# Redesigning a Minibinder against the Swt1-like HEPN Domain-Containing Protein

The target is the Swt1-like HEPN domain-containing protein from Streptomyces, and the binder is a minibinder of 92 residues.

Target sequence: MDRRLRQVIAGAFTLPEVTGLCDPAGERIASFGDMTVGDYQRVLENPGLWEQLGWPLDRKVFIARLEEIRRIRNNVMHFNSSDPLPKMDVDKIRHLNKLLREYGE

Starting binder, the first baseline: SDEKALKDIAKAFAKEAGVSVKKVLKQFKKVLKAQKKGKDTITEKIYDELYDLVKNVDVKKVEKKMKKKYPGNKVIRFMIRFVELLQYLYED

Modelled complex:
């Protein structure tokens, strides 16, 4: 997910475009690697930037899937995840990976 | 202590991966520092760098060893779940 999503963002947009949206003060982001998944979501929430991807996929559906993965990540970060990760959460990550493989290559 | 537990789990991952303990420990410290700062503070560079170190590690093997040595330790539980999550996030 993360590497593929970064490749999609970096392949579709210039750094000034994404920093103008995510870091207008220019104090945090000097490369696409300095961005977080929350920053990538903020870029894709922009309808104009989403349209530049040329994907037939509904933007709101994709954002909803990305939010699910961010919630799973936050659960791990705050010790709210089971041991091992729940199968349902793994399946959600794999589903998003499949979408990114299909449209982001 | 949590510091000793962190060093030991970094050593366990590094041994399984065939990489430097120092490199793994450095990345683990970055993750824990970002965790303390709140949500969405881990940059994608940190994810990439750590994944490249631990991508081929059998997490279940490290988990079994470390949970036996440090039963109930929160740092051990966190680092195991985080590396497991990381491997799924980067799965082909």
């Amino acid at each position: 997910m993360d590497r593929r999503l970064r490749q999609v963002i970096a392949g579709a947009f210039t750094l000034p475009e994404v920093t103008g949206l995510c870091d207008p003060a220019g104090e945090r982001i000097a490369s696409f690697g300095d961005m977080t998944v929350g920053d990538y979501q903020r870029v894709l929430e922009n309808p104009g930037l989403w349209e530049q991807l040329g994907w037939p996929l509904d933007r709101k559906v994709f954002i909803a899937r990305l939010e699910e993965i961010r919630r799973i990540r936050n659960n791990v970060m705050h010790f709210n995840s089971s041991d091992p990760l729940p199968k349902m959460d793994v399946d959600k990550i794999r589903h998003l990976n499949k979408l990114l493989r299909e449209y982001g290559e | 202590s949590d510091e000793k537990a962190l060093k030991d789990i970094a050593k366990a991952f590094a041994k399984e991966a065939g990489v430097s303990v120092k490199k793994v420990l450095k990345q683990f410290k970055k993750v824990l520092k970002a965790q303390k700062k709140g949500k969405d503070t881990i940059t994608e560079k940190i994810y990439d760098e750590l994944y490249d170190l631990v991508k081929n590690v059998d997490v279940k093997k490290v988990e079994k060893k470390m949970k036996k040595k440090y039963p109930g330790n929160k740092v051990i539980r966190f680092m195991i779940r985080f590396v497991e999550l990381l491997q799924y996030l980067y799965e082909d």

Every structure and every effect on binding described here was computed, not measured in an experiment.

1. The first mutant combined three swaps in the binder: D40M in the loop before helix 3, L85F in helix 5 and E91Q in the tail. It was predicted to weaken binding, so the baseline stayed as it was. D40 had formed a salt bridge with the target's R70, and E91 one with R94. M40 lay against N74 and H78 instead, while Q91 kept only a hydrogen bond from its backbone to N97. F85 still touched R73 and V76 and added I72 and I93. The loss of two acidic partners for target arginines may explain the result, but the swaps were not tested apart.

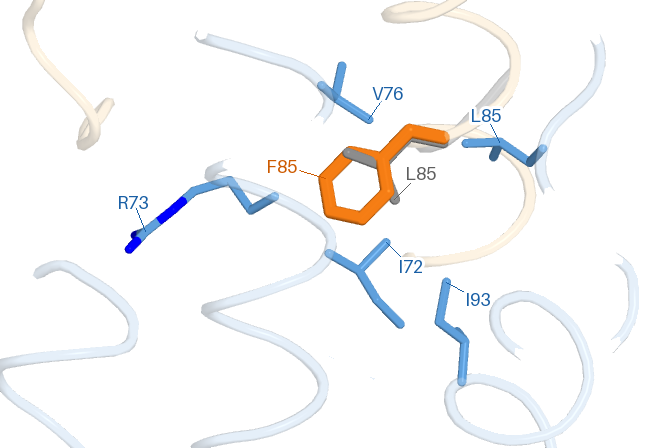
Binder swap L85F, with the old side chain in gray, the new one in orange and target residues I72, R73, V76, L85 and I93 in blue. The close-ups each come from a single predicted structure, whose polar contacts are dashed; the text follows the consensus of the predictions, so the two can differ.

2. The next mutant carried Q35F in helix 2, with K74F and E84D in helix 5. It was expected to be a weaker binder than the baseline, which was kept. The side chain of Q35 had hydrogen-bonded to the backbone of the target's M77; F35 could only rest against that residue. K74 had lain on F79, and F74 moved to M77. E84 had hydrogen-bonded to the backbone of L85, which the shorter D84 hardly reached. Lost polar contacts probably contributed, including salt bridges from the binder's unchanged K67 and R77 to D83.

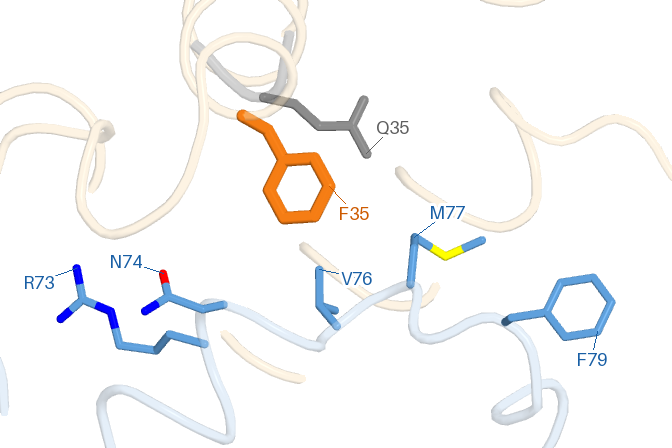
Binder swap Q35F beside target residues R73, N74, V76, M77 and F79.

3. Here the swaps were I42N in the loop, E44K at the start of helix 3 and L85Y in helix 5. The mutant was predicted to destabilize the complex severely, and the baseline was retained. I42 had covered the target's M77, whereas N42 hydrogen-bonded to the backbone of D34. E44 had paired with R73 despite sitting near the like-charged D2; K44 paired with D2 instead. Y85 reached I72 and I93 as well as R73 and V76. A likely factor is that a positive side chain at 44 cannot pair with R73, though the three swaps cannot be separated.

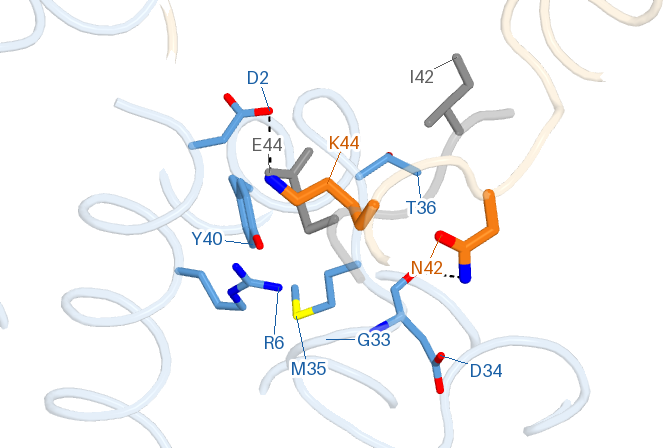
Binder swaps E44K and I42N near target residues D2, R6, G33, D34, M35, T36 and Y40.

4. Three helix 5 positions changed together: K74N, E84A and Y90R. Binding was predicted to weaken greatly, leaving the baseline in place. N74 still touched the target's F79, as K74 had. A84 lost both the hydrogen bond to the backbone of L85 and any steady contact. R90 stayed against D2 and R3, where Y90 had been, but now placed a positive charge close to the positive R3. That repulsion and the missing hydrogen bond are both plausible causes, and this mutant cannot rank them.

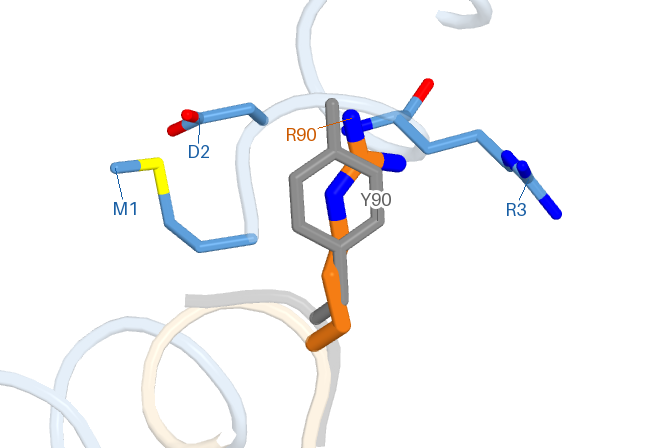
Binder swap Y90R beside target residues M1, D2 and R3.

5. A single swap, Y47H, altered the middle of helix 3. It was predicted to leave binding essentially unchanged, and the baseline was not replaced. Y47 had hydrogen-bonded to the target's R73 and lain against it; H47 hydrogen-bonded to D2 instead. One polar contact was thus exchanged for another, which may be why the prediction hardly moved, even though the neighboring E44 also lost its salt bridge with R73.

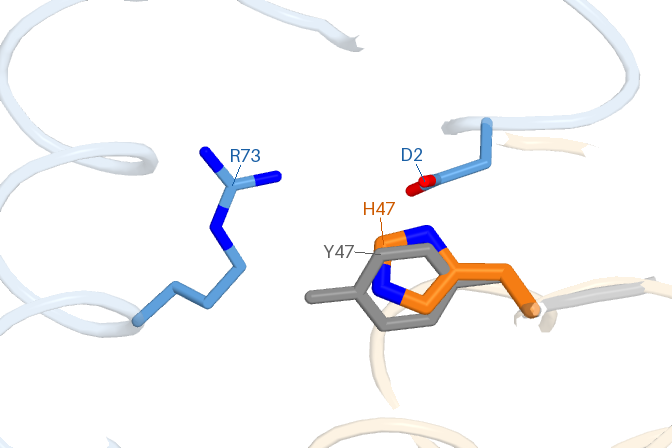
Binder swap Y47H, with target residues D2 and R73.

6. Y88Q, near the end of helix 5, was tested alone. This mutant was expected to be a much weaker binder, and the baseline was kept. Y88 had nestled among the target's L85, V90 and I93, with its backbone hydrogen-bonded to N97. Q88 kept that hydrogen bond and still touched V90 and I93, but lost L85. Because the backbone contact survived, the fault probably lies in the side chain: glutamine is polar and lacks the aromatic ring that suited this greasy patch.

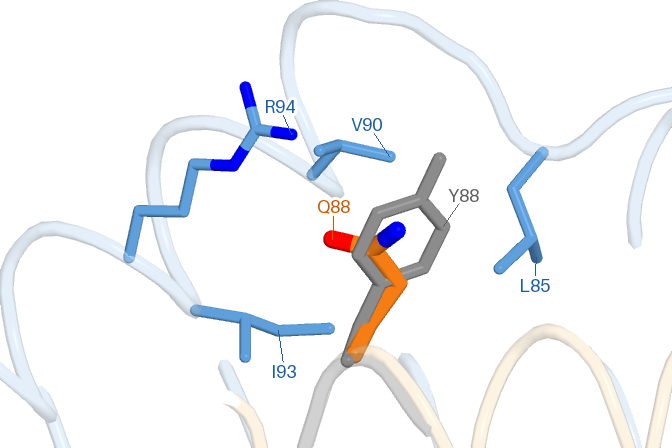
Binder swap Y88Q beside target residues L85, V90, I93 and R94.

7. E44P put a proline at the first position of helix 3. No real change in binding was predicted, so the baseline stood. E44 had touched the target's D2, T36 and Y40, formed a salt bridge with R73 and shared backbone hydrogen bonds with G33 and M35. P44 kept only a contact with M35. On contacts alone a loss would be expected; relief from the like charge of D2 may have offset part of it, but the contacts do not settle the matter.

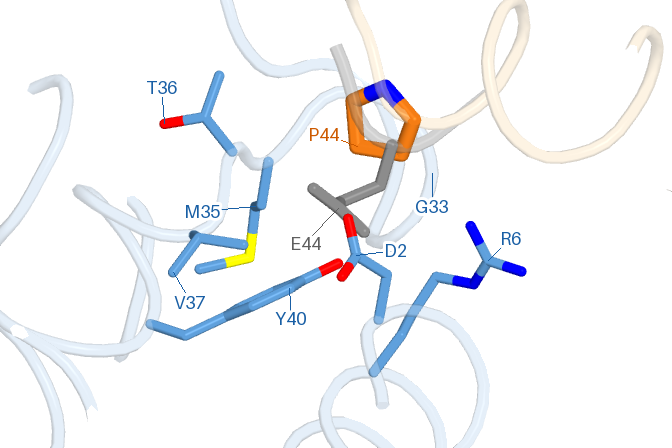
Binder swap E44P near target residues D2, R6, G33, M35, T36, V37 and Y40.

8. D40E, in the loop before helix 3, lengthened an acidic side chain without changing its charge. The mutant was predicted to strengthen binding, and it became the new baseline. D40 had formed a salt bridge with the target's R70, and E40 formed the same one. The swap thus preserved a favorable pairing of charges, but the listed contacts do not show where the improvement came from.

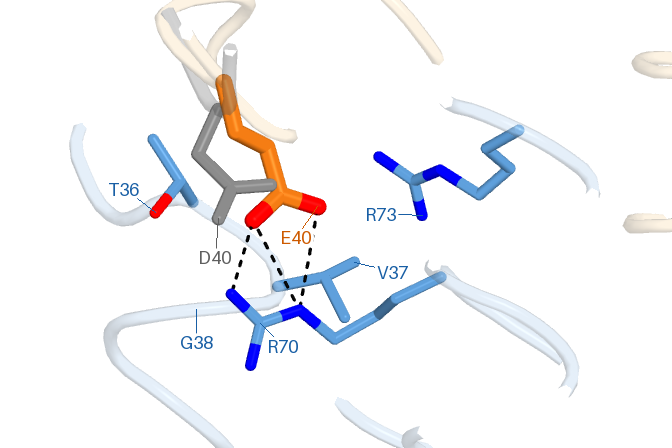
Binder swap D40E, with target residues T36, V37, G38, R70 and R73.

9. On the baseline now carrying E40, position 44 was changed again, this time by E44I alone. The complex was predicted to be about as stable as before, and the baseline did not change. I44 kept E44's contacts with the target's D2, T36 and Y40 and its backbone pairing with M35. It added R6, but gave up the salt bridge with R73 and the backbone pairing with G33. Losing a charge pair while gaining nonpolar contact and removing the like charge near D2 may have roughly balanced out.

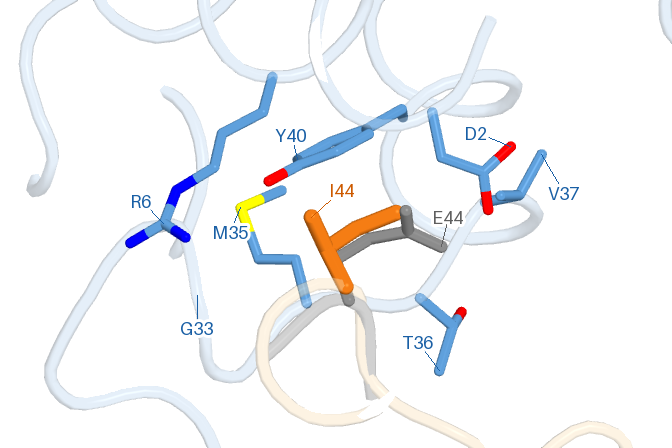
Binder swap E44I near target residues D2, R6, G33, M35, T36, V37 and Y40.

10. This mutant joined E44I to two further swaps, K39P in the loop and D48E in helix 3. It was predicted to stabilize the complex, and all three swaps entered the baseline. K39 had made no steady contact, whereas P39 touched the target's R73, N74, M77 and H78 and hydrogen-bonded to R73 through its backbone. E48 kept the salt bridge D48 had made with R6, though not the one with R3. Since E44I alone had been neutral, the gain probably needed K39P, D48E or the combination; which one remains open.

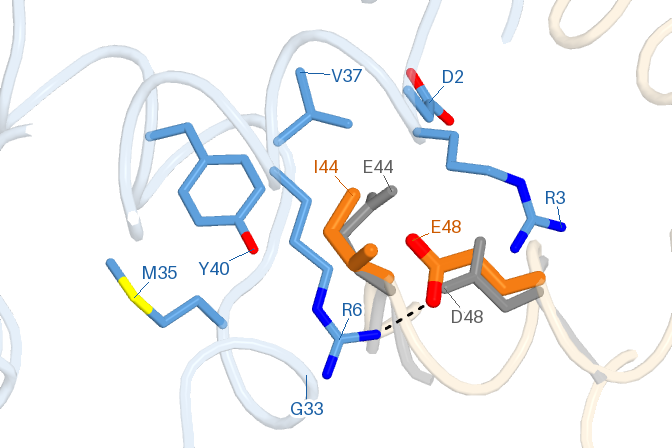
Binder swaps E44I and D48E beside target residues D2, R3, R6, G33, M35, V37 and Y40.

11. E40H in the loop was combined with I44E and D52E in helix 3. Weaker binding was predicted, and the baseline was left alone. E40 had formed salt bridges with the target's R70 and R73, but H40 only grazed T36. E44 regained its salt bridge with R73 along with the like charge near D2, and E52 preserved D52's salt bridge with R3. The lost acid at 40 is a reasonable suspect, though not an isolated one.

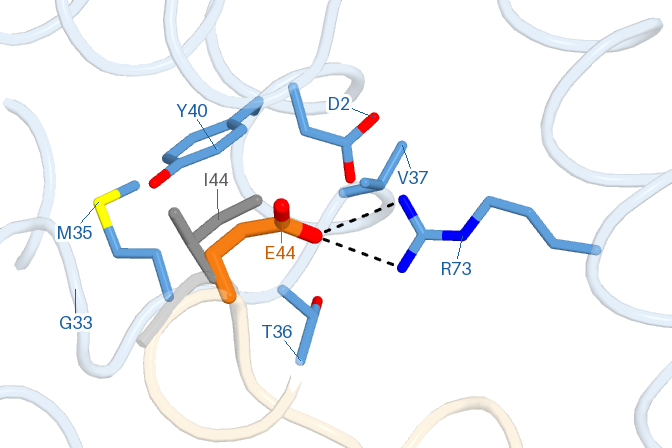
Binder swap I44E near target residues D2, G33, M35, T36, V37, Y40 and R73.

12. L85A trimmed one side chain in helix 5. It was predicted to destabilize the complex strongly, so the baseline remained. L85 had been in contact with the target's R73, V76 and L85; A85 touched only V76. Alanine is probably too small to fill the space. Contacts from the binder's P39 and E40 to R73 were lost as well.

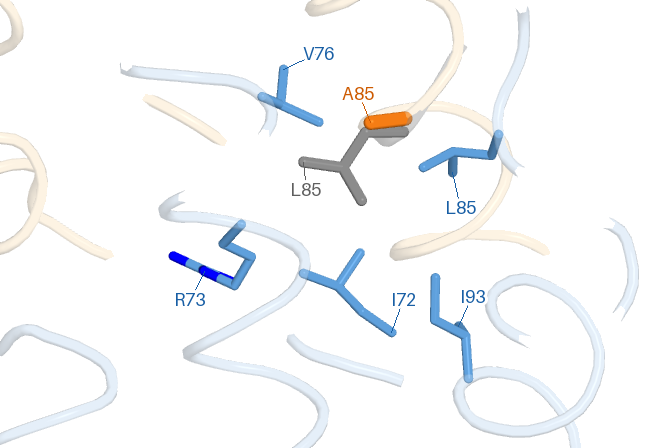
Binder swap L85A beside target residues I72, R73, V76, L85 and I93.

13. F78L exchanged one nonpolar side chain for another in helix 5. The mutant was expected to be a stronger binder and became the baseline. F78 had touched only the target's M77, while L78 met V76, M77 and F79. The smaller, nonaromatic leucine may simply fit better among these residues.

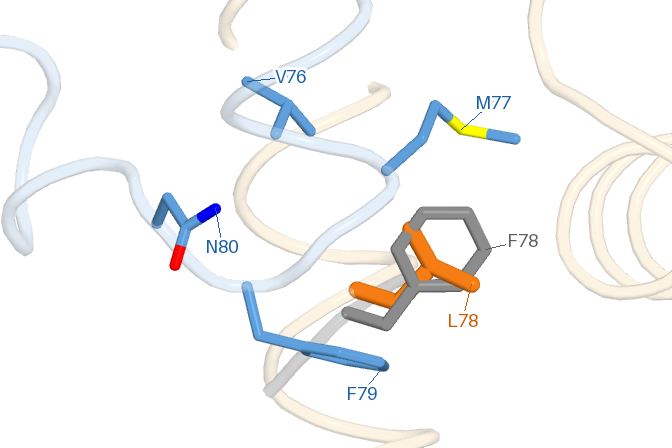
Binder swap F78L, with target residues V76, M77, F79 and N80.

14. Three swaps came together: K45H in helix 3, and R81I and Y90K in helix 5. Binding was predicted to be far weaker, and the baseline was kept. H45 retained the backbone pairing with the target's G33 but lost K45's salt bridge with D34. I81 lost R81's salt bridge with D83. K90 gave up Y90's contacts with M1, D2 and R3 and brought a like charge near R3. Poorer charge matching is a likely common thread, but no single swap can be blamed.

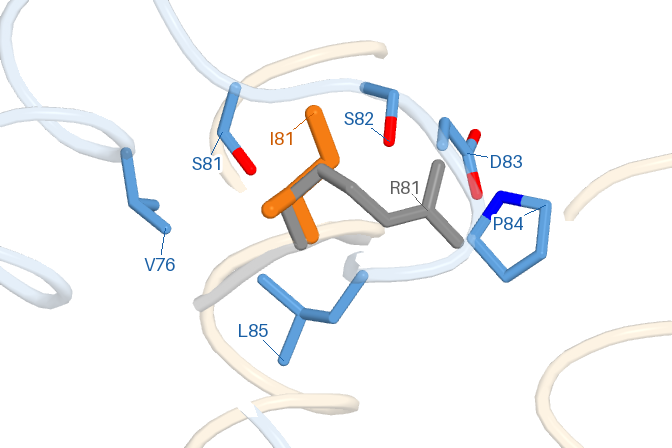
Binder swap R81I near target residues V76, S81, S82, D83, P84 and L85.

15. D92E changed the last residue of the binder's tail. Predicted binding was practically the same, and the baseline held. D92 had only brushed the target's R4 and R101, and E92 only brushed R101. With the charge conserved and so little contact at stake, a small effect is unsurprising.

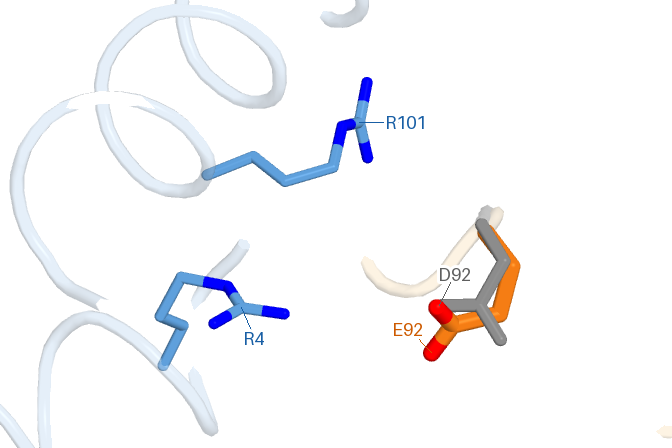
Binder swap D92E, with target residues R4 and R101.

16. F82V reduced a nonpolar side chain in helix 5. It was predicted neither to strengthen nor to weaken binding noticeably, so the baseline was unchanged. F82 had lain against the target's V76 and M77, which V82 scarcely reached. The contacts alone do not explain why so little was lost.

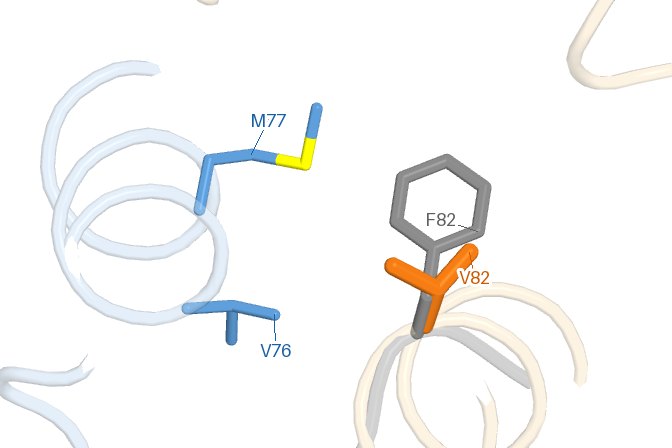
Binder swap F82V beside target residues V76 and M77.

The best design overall was the mutant from paragraph 13, which carries K39P, D40E, E44I, D48E and F78L. It is predicted to bind far more strongly than the starting design.

Final binder: SDEKALKDIAKAFAKEAGVSVKKVLKQFKKVLKAQKKGPETITIKIYEELYDLVKNVDVKKVEKKMKKKYPGNKVIRLMIRFVELLQYLYED

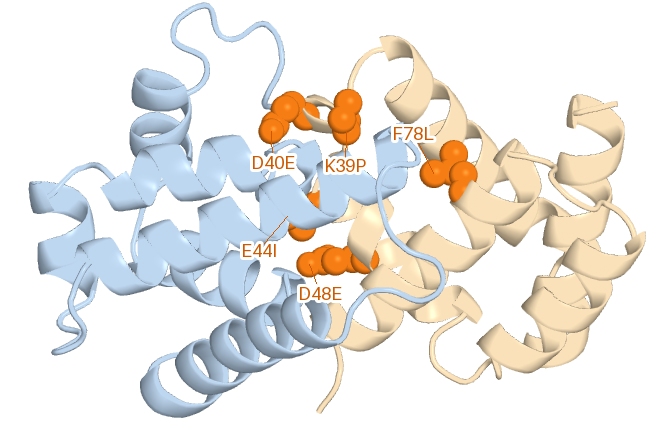
The whole final complex, with the target in pale blue, the binder in pale orange and the side chains that differ from the start as orange spheres.

What this target wants from a binder, as far as the predictions favor it, is a nonpolar helix 5 flanked by well-placed charges. The clearest evidence comes from single swaps there. Position 88 needs an aromatic side chain against the target's L85, V90 and I93, not glutamine. Position 85 needs more bulk than alanine; phenylalanine and tyrosine appeared only in losing combinations, so leucine remains the safest choice. Position 78 favors leucine over phenylalanine.

Position 40 should stay acidic to face R70 and R73, with glutamate preferred to aspartate. Other charge lessons come from combined swaps and are less certain: keep a positive residue at 81 for D83, and avoid one at 90, near R3. The hydrogen bonds from Q35 and E84 also seem worth keeping, as do proline at 39 and glutamate at 48.

Some positions are forgiving. Position 44 accepted proline or isoleucine, and single swaps at 47, 82 and 92 changed little, which makes them poor places to look for large gains.